Designing a minibinder against a nuclear transport factor 2 family protein

Target, a nuclear transport factor 2 family protein from Bacteroidota: MKRIVSVIVVLFVVFQLKGQENNQLNRILISAIDSYTTNNKDLVRNKFSLQDTSRYYICMDGLPADFPYGNVQNATFFSLSNLKGIPDSFKHKLKKGINALFISLNISNNQIIITISERIVRRPKKNNLNIAISDWGIFTYEYSCEKQKWELKEPKYGGV

Starting binder, 68 residues: SIYAAMANPPRAGIPMSEAEIKAQYPGVELVSYASKDIAIFRDDELGLEITARKQDDGRFLVLSMRLQ

Structure prediction before any mutation:
Amino acid sequence: MKRIVSVIVVLFVVFQLKGQENNQLNRILISAIDSYTTNNKDLVRNKFSLQDTSRYYICMDGLPADFPYGNVQNATFFSLSNLKGIPDSFKHKLKKGINALFISLNISNNQIIITISERIVRRPKKNNLNIAISDWGIFTYEYSCEKQKWELKEPKYGGV
Amino acid sequence: SIYAAMANPPRAGIPMSEAEIKAQYPGVELVSYASKDIAIFRDDELGLEITARKQDDGRFLVLSMRLQ
Repeated sequence: MKRIVSVIVVLFVVFQLKGQENNQLNRILISAIDSYTTNNKDLVRNKFSLQDTSRYYICMDGLPADFPYGNVQNATFFSLSNLKGIPDSFKHKLKKGINALFISLNISNNQIIITISERIVRRPKKNNLNIAISDWGIFTYEYSCEKQKWELKEPKYGGV
Repeated sequence: SIYAAMANPPRAGIPMSEAEIKAQYPGVELVSYASKDIAIFRDDELGLEITARKQDDGRFLVLSMRLQ
């Protein structure tokens, strides 16, 4: 009994340590996506998303390799850098055009800046790709030495 | 590759200098203005076209990218 409890405690500590190191950036990214989609629900009743309003298309090409895609609700992830073998249903959606989220990450000494932008992506033909940039949000996280954590500063939203 | 560059386009809302655009999309050149502040960058060999709004400070806010 005591030996089993000790093993469980060690496993929890190992998971917490790995989670803290590997998941801080991913938690910040998920926080930024959640902040954008919450605000975007108020703005998003735009005409381009009416047929597929229950899901967000998110380009995965700007995300870390260990990003936990399953932790983002109502999202379909796709890659523009690899379009071979995509399902015919998604190929058809790309031909008509999708409203997708693109994520840009900039890390400096004490700032993590995440830009999330809506872009209309159309692939009318195999060798054509059109990307038009529309609305966006900028999420600046600063490390607070006093609180020993990353804090979201005021988000900024805009559009073209 | 060009598809990889288009999959990671410039950060929206952040203007870029002409040099920054050319560094991210090698081979494009500023070829024309569609209006007083709408610039067209193009690489005719690859068929890449970038449309950008020129800001007051001379930098460019990328509005769209097209590959044909």

The site consists of target strands and neighboring loops. The binder's fourth strand pairs with a target strand, its Leu63, Met65 and Leu67 forming backbone hydrogen bonds with target Ile133, Ile131 and Leu129, respectively. Its first helix meets target Asp61, Ser81, Leu129 and Ile131, and the following loop lies against target Phe102, Ser104, Arg119 and Trp136.

All structures and outcomes here are computed, with no affinity measurements behind them. Every swap changes a binder residue, and each variant is compared with its parent, the best design so far.

1. What follows from Ala7→Ser + Gly13→Ile? Ala7, in the first helix, rests on target Asp61 and Ser81, while loop residue Gly13 grazes target Trp136. Prediction: The variant ranks worse and is dropped. No reliable bound arrangement emerges, so contacts cannot explain the result, though a branched side chain may restrict a loop that needs glycine's flexibility.

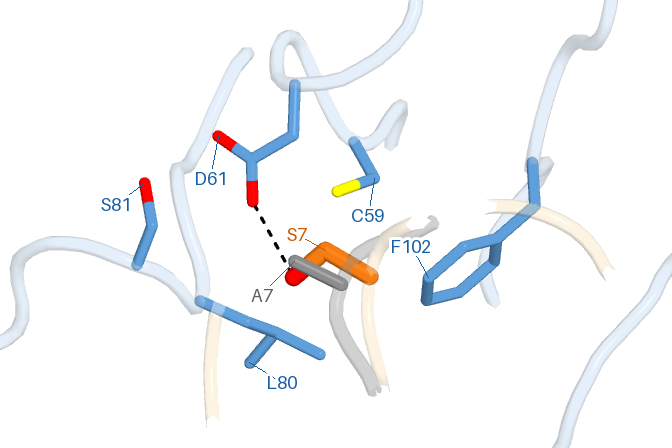
Ala7→Ser near target Asp61, Leu80 and Ser81, with the old side chain gray, the new one orange and target residues blue. Only one of the repeated predictions is pictured each time, with dashes for its possible hydrogen bonds; the text goes by what most predictions agree on, which may be fewer bonds.

2. Does Asp37→Asn + Leu67→Ala matter? Asp37 occupies a loop without stable target contact, and Leu67 pairs with target Leu129. Prediction: The swaps are predicted to be tolerated, with no gain, so the parent stays. Asn37 makes no lasting contact, and Ala67 keeps the pairing, probably because a backbone hydrogen bond does not require a large side chain.

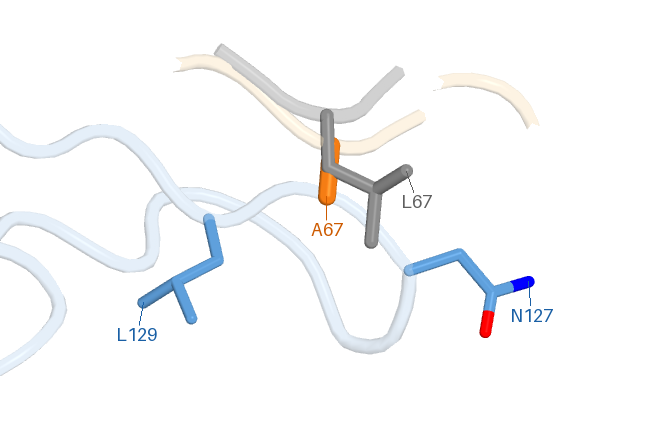
Leu67→Ala beside target Asn127 and Leu129.

3. How does the first helix take Tyr3→Phe + Ala7→Ser? Tyr3 brushes target Leu80, Lys126, Asn127 and Leu129, and Ala7 meets target Asp61 and Ser81. Prediction: The variant ranks about level with the parent, which is retained. Phe3 settles against target Leu83, Asn127, Asn128 and Leu129, and Ser7 adds target Leu80, without evident benefit. Serine's acceptance here points to Ile13 as the likelier problem in variant 1.

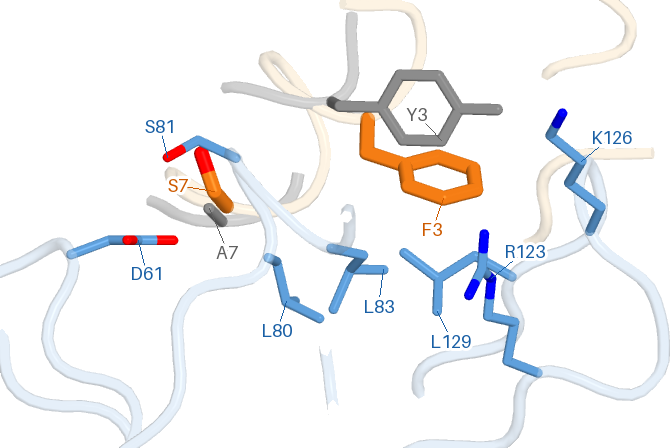
Tyr3→Phe + Ala7→Ser among target Asp61, Leu80, Ser81, Leu83 and Leu129.

4. What about Tyr3→Arg + Arg11→Asp? Tyr3 sits loosely by target Leu80 and Leu129, and loop residue Arg11 leans on target Ser104. Prediction: The pair is predicted to improve binding and is carried forward. Arg3 lies against target Leu80, and Asp11 hydrogen-bonds to target Ser104. A short carboxylate plausibly suits that serine, while arginine's long stem can cover leucine, but either swap could supply the gain.

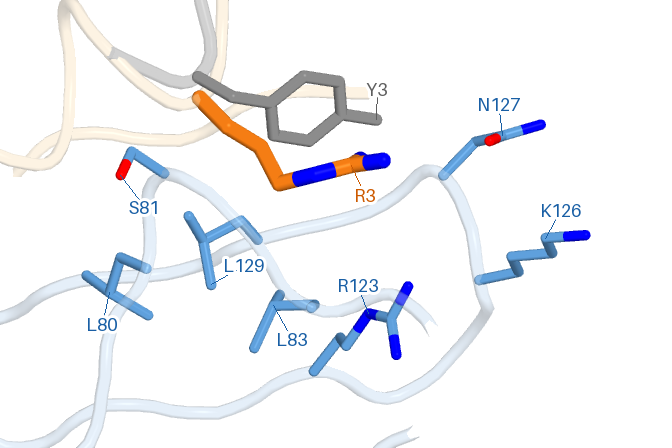
Tyr3→Arg with target Leu80, Ser81, Arg123 and Leu129.

5. How does Ala7→Val + Leu67→Met fare? Ala7 now touches target Asp61, and Leu67 pairs with target Leu129. Prediction: The change is computed to be unfavorable. Met67 preserves the pairing, and Val7 contacts target Asp61 and Leu80. Valine may fit poorly in a helix and beside a carboxylate, although methionine could share the blame.

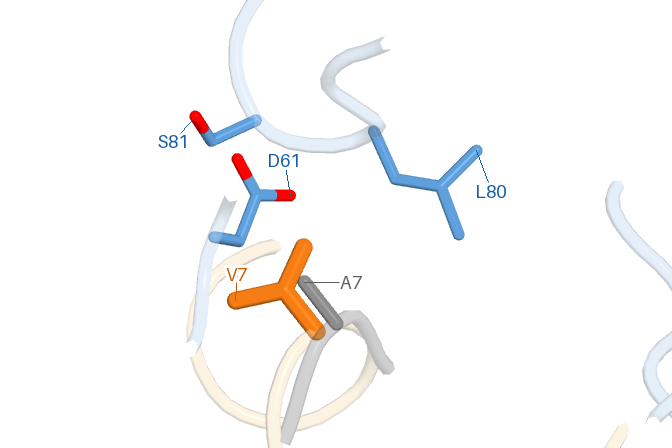
Ala7→Val beside target Asp61, Leu80 and Ser81.

6. What do the loop swaps Pro10→Gln + Asp37→Lys do? Pro10's backbone hydrogen-bonds to target Arg119, while Asp37 has no regular target partner. Prediction: This variant ranks far better and becomes the parent. Gln10 only skims target Ser104 and Asn106, and Lys37 finds no partner. However, binder Asp11 gains a salt bridge to target Arg119, and binder Met65 reaches target Ile133. Removing proline may let the loop reseat, or the charge reversal may help indirectly.

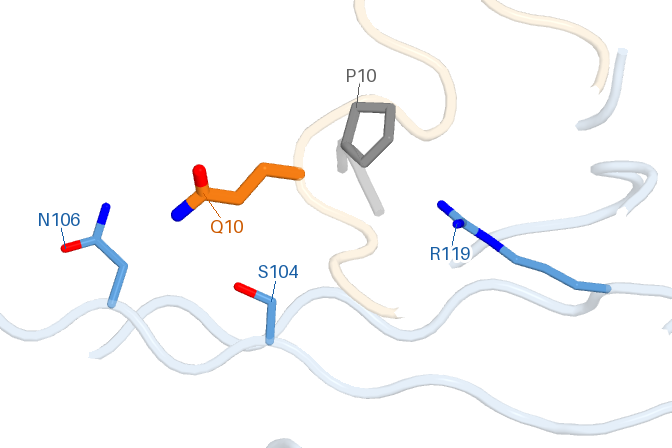
Pro10→Gln with target Ser104, Asn106 and Arg119.

7. What is the effect of Pro9→His + Leu67→His? Loop residue Pro9 now nestles against target Phe102, Ile103, Ser104 and Thr115, and Leu67 pairs with target Leu129. Prediction: The predicted effect is negative. His67 keeps the pairing, but His9 trades proline's packing for a backbone hydrogen bond to target Arg119. Among other shifts, binder Asp11 loses its salt bridge. The larger, polar ring probably cannot occupy proline's seat.

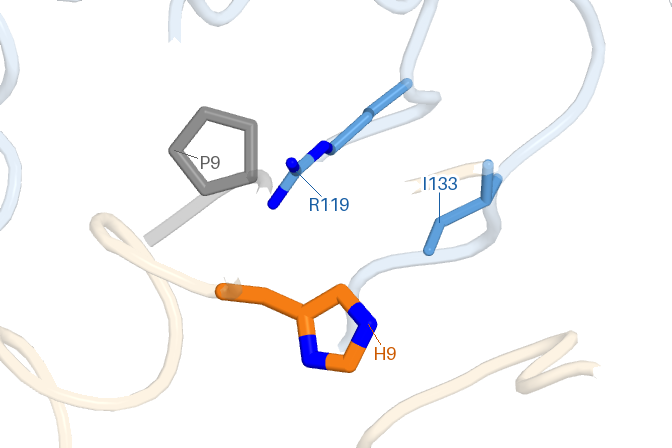
Pro9→His near target Arg119 and Ile133, with the old binder overlaid on the new pose.

8. Where does Met6→Ser + Gln68→Tyr rank? Helix residue Met6 covers target Leu129 and Ile131 and hydrogen-bonds through its backbone to target Arg119. Terminal Gln68 grazes target Asn127 and Asn128. Prediction: The swaps are predicted to be severely damaging. Ser6 holds no stable contact, binder Met65 leaves target Ile133, and Tyr68 remains as peripheral as glutamine. Losing methionine's hydrophobic cover is the likelier cause, though it is not isolated.

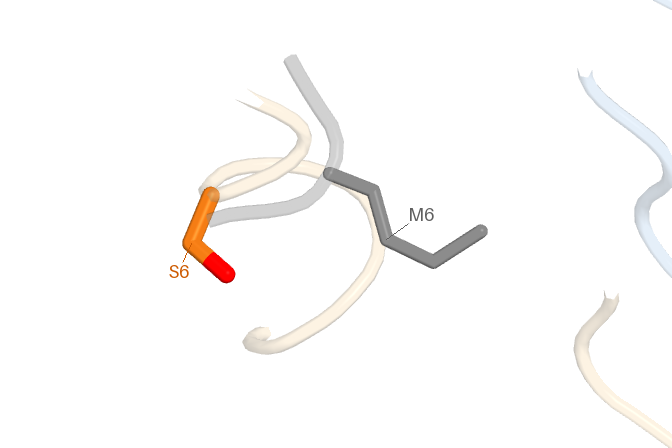
Met6→Ser, with the old binder overlaid on the new pose and no target residue near enough to draw.

9. Does Gln24→Lys change anything? Gln24 lies in the second helix without persistent target contact. Prediction: The swap is computed to be favorable and joins the parent. Lys24 also has no steady partner, and the salt bridge from binder Asp11 to target Arg119 disappears. The contacts do not explain the gain, but they suggest that this bridge is dispensable.

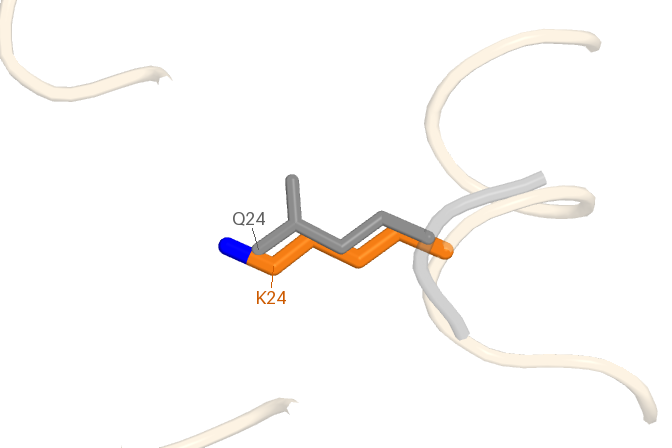
Gln24→Lys, with no target residue close enough to show.

10. What happens with Pro9→Phe alone? Pro9 fits against target Phe102, Ile103, Ser104, Thr115 and Ser117. Prediction: The swap is predicted to impair binding greatly. Phe9 lies instead on target Arg119 and Ile133, with a backbone hydrogen bond to the arginine. Binder Val62 and Met65 lose their packing on the target strand, although binder Ser64 gains target Ala132. The bulky ring apparently cannot fit proline's niche and disturbs the neighboring strand contacts.

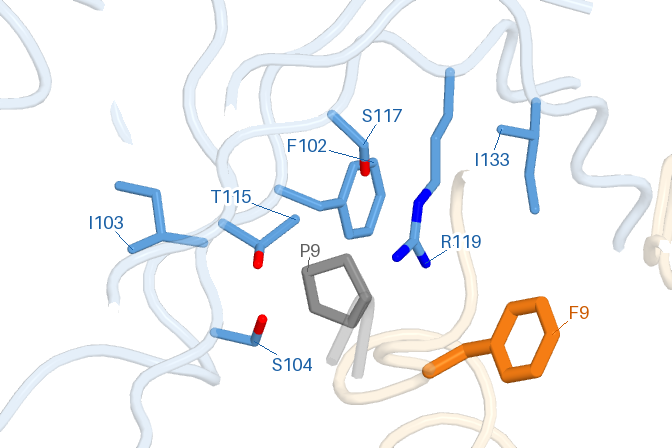
Pro9→Phe among target Phe102, Ser104, Thr115, Arg119 and Ile133.

11. What comes of Ile14→Val, at a loop position with no stable target contact? Prediction: The computed effect is neutral, and the parent is unchanged. Val14 likewise makes no lasting contact, so trimming one carbon presumably costs the interface little.

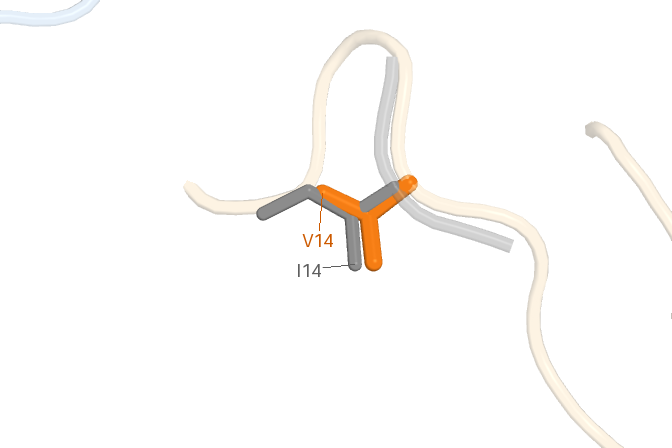
Ile14→Val, with no target residue within drawing range.

12. How do Pro9→Phe + Ile14→Val behave together? Pro9 occupies its niche by target Phe102, while Ile14 has no steady partner. Prediction: The combination ranks far worse. Phe9 again moves to target Arg119 and Ile133, binder Val62 and Met65 lose packing, and Val14 stays uninvolved. The two single swaps implicate phenylalanine.

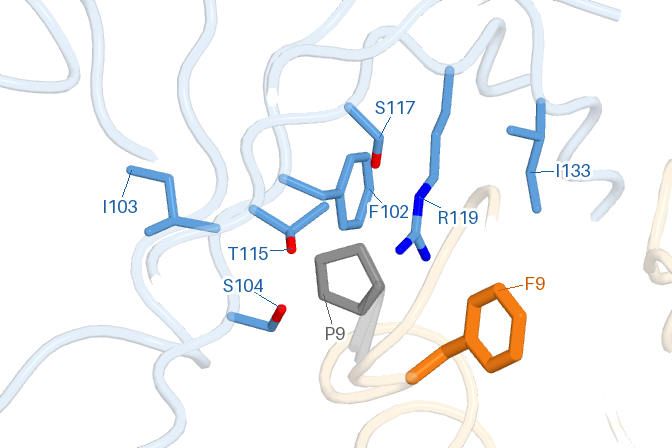
Pro9→Phe with target Phe102, Ile103, Ser117, Arg119 and Ile133.

13. How does the loop respond to Ala12→Leu + Gly13→Val? Ala12 rests on target Trp136, which Gly13 lightly touches. Prediction: The predicted effect is strongly negative. Leu12 shifts to target Ile133, which binder Met65 no longer covers, and Val13 meets target Thr115 and Trp136. Small residues probably let this loop lie close to the tryptophan, whereas larger ones displace existing contacts.

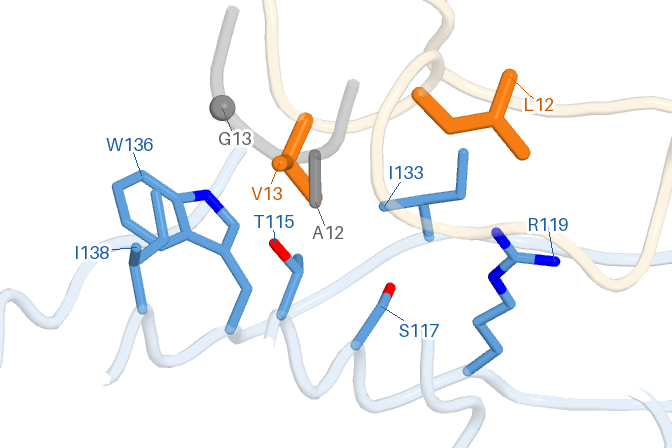
Ala12→Leu + Gly13→Val near target Thr115, Ile133 and Trp136.

14. What results from Pro9→Phe + Val28→Ile? Pro9 sits against the patch around target Phe102 and Thr115, and loop residue Val28 lacks regular target contact. Prediction: The pair is predicted to impair binding. Phe9 exchanges that packing for a backbone hydrogen bond to target Arg119, and binder Met65 loses its packing on target Ile131 and Ile133. Ile28 gains no partner, so phenylalanine is again the probable cause.

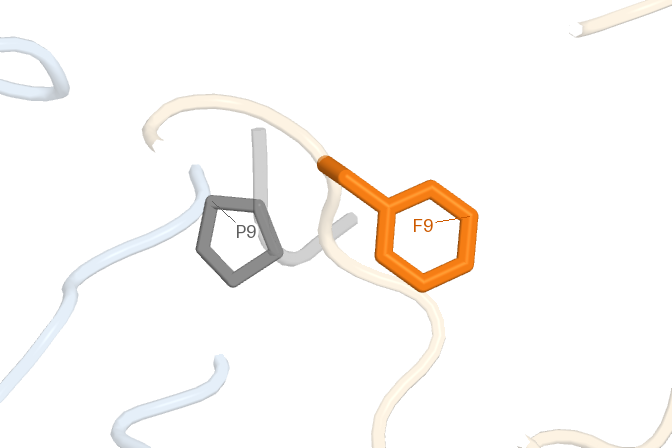
Pro9→Phe, with the old binder superimposed on the new pose and no target residue close enough to draw.

15. Does Met16→Tyr + Ala34→Arg make a difference? Neither Met16, in a loop, nor Ala34, in the first strand, consistently touches the target. Prediction: The variant ranks worse. Neither new residue engages the target, although binder Asn8 and Asp11 gain a backbone hydrogen bond and a salt bridge, respectively, to target Arg119. These contacts leave the decline unexplained; the binder's own fold may be affected.

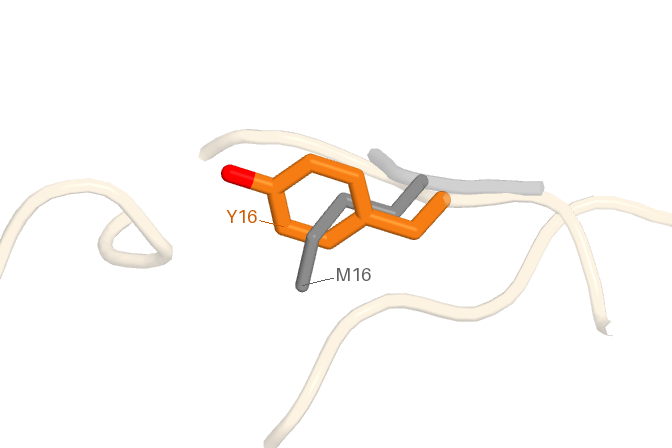
Met16→Tyr, with no target residue near enough to appear.

16. What does Pro9→Phe + Gln68→Arg bring? Pro9 lies on the target's Phe102 patch, and Gln68 brushes target Asn127 and Asn128. Prediction: The result is computed to be highly unfavorable. Arg68 merely skims the same asparagines, while Phe9 relocates to target Arg119 and Ile133, and binder Val62 and Met65 lose packing. The resemblance to variant 10 suggests the same cause.

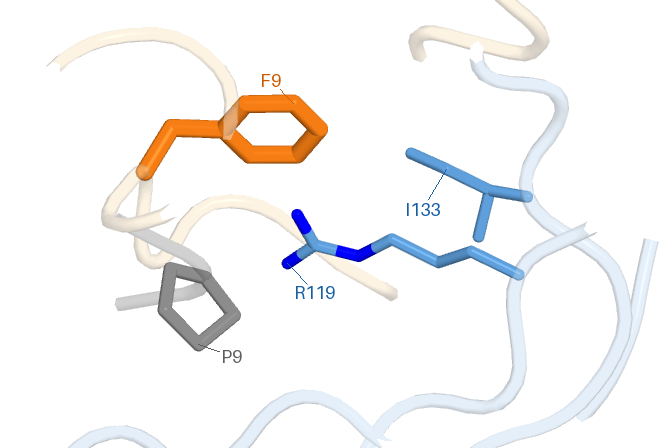
Pro9→Phe beside target Arg119 and Ile133, with the old binder overlaid on the new pose.

17. How does Gly13→Trp + Gln68→Tyr compare? Gly13 grazes target Trp136, and Gln68 grazes target Asn127 and Asn128. Prediction: The swaps are predicted to be damaging. Trp13 presses against target Trp136 and Ile138, but binder Ala12 loses its place on that tryptophan. Tyr68 only brushes target Asn128. Bulk at position 13 may again unseat the loop, though tyrosine's part is unresolved.

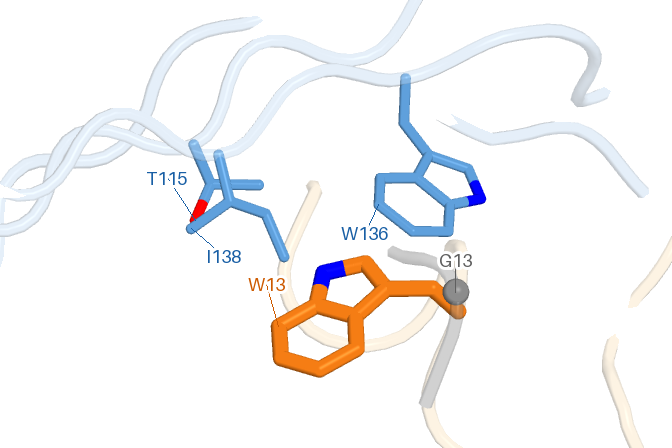
Gly13→Trp with target Thr115, Trp136 and Ile138.

18. What about Arg3→Leu + Pro9→Phe? Arg3 hydrogen-bonds to the backbone of target Leu80 and rests on target Ser81, near the like charge of target Arg123. Pro9 fills its niche by target Phe102. Prediction: This variant ranks far worse. Leu3 scarcely reaches target Leu80 and Leu129, Phe9 moves to target Ile133 and Arg119, and binder Met65 loses its packing. Phenylalanine alone could account for this, leaving the cost of removing arginine uncertain.

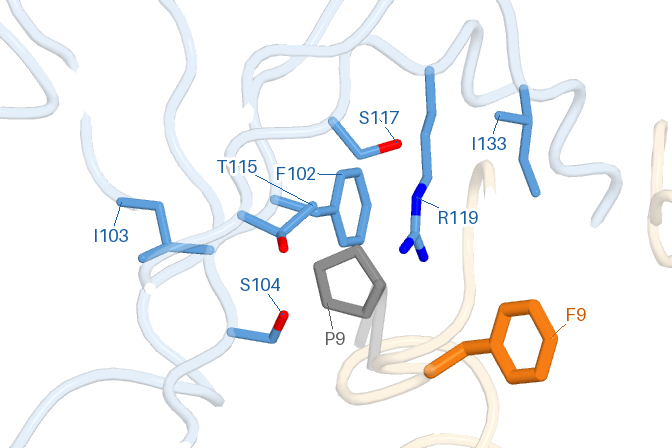
Pro9→Phe amid target Phe102, Thr115, Ser117, Arg119 and Ile133.

19. What follows from Arg53→Phe + Leu67→Tyr? Arg53, in the third strand, lightly touches target Val160, and Leu67 pairs with target Leu129. Prediction: The pair is predicted to impair binding severely. The binder adopts a different pose, with Phe53 on target Leu80 and Leu129, and Tyr67 against target Asn106 while pairing with the backbone of target Ile107. The added aromatic surface may favor this competing arrangement.

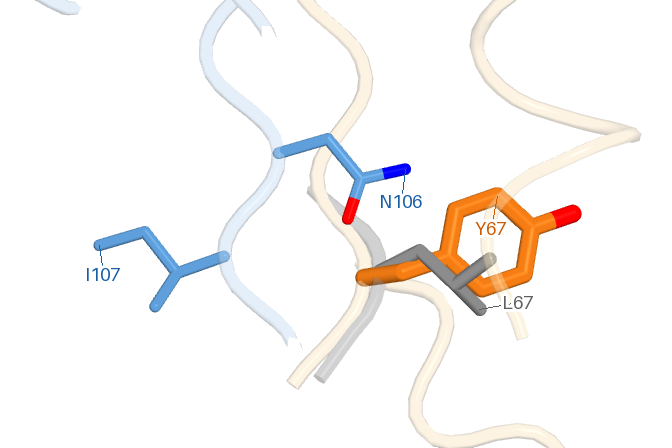
Leu67→Tyr near target Asn106 and Ile107, with the old binder overlaid on the new pose.

The best design is variant 9, which ranks far better than the start and has a confidently predicted interface. It carries Tyr3→Arg + Pro10→Gln + Arg11→Asp + Gln24→Lys + Asp37→Lys.

Final binder: SIRAAMANPQDAGIPMSEAEIKAKYPGVELVSYASKKIAIFRDDELGLEITARKQDDGRFLVLSMRLQ

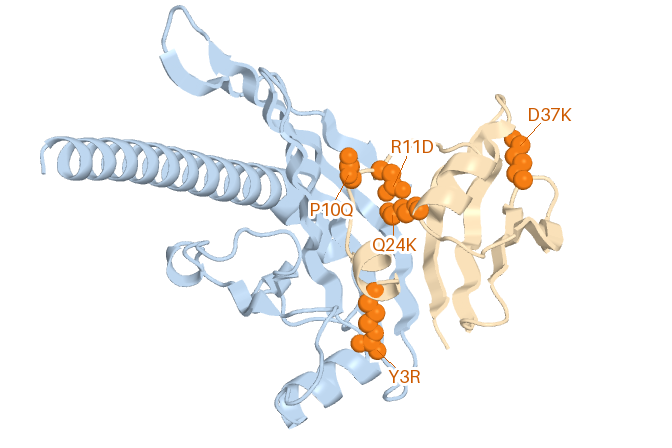
The final complex, with the target pale blue, the binder pale orange and side chains that differ from the start as orange spheres.

The predictions favor a binder that pairs its backbone at positions 63, 65 and 67 with target Ile133, Ile131 and Leu129, and covers those side chains with hydrophobic Met6, Val62 and Met65. In the binder's loop, they favor compact Pro9 against the target's Phe102 patch, Gln10 with its backbone bonded to target Ser104, and small Ala12 and Gly13 beside target Trp136. In the helix, they favor a small residue at position 7, with Arg3 reaching the backbone of target Leu80. Binder Arg3, Gln10, Asp11 and Lys37 arrive in pairs, so their individual worth is uncertain, while Lys24 helps without steady contact.

The predictions argue against large rings at binder position 9 and, on the evidence of paired swaps, against a small polar residue at 6, bulk at 12 and 13, and aromatics at 53 and 67 together. They favor preserving the close fit of loop and strand over adding contacts that displace it.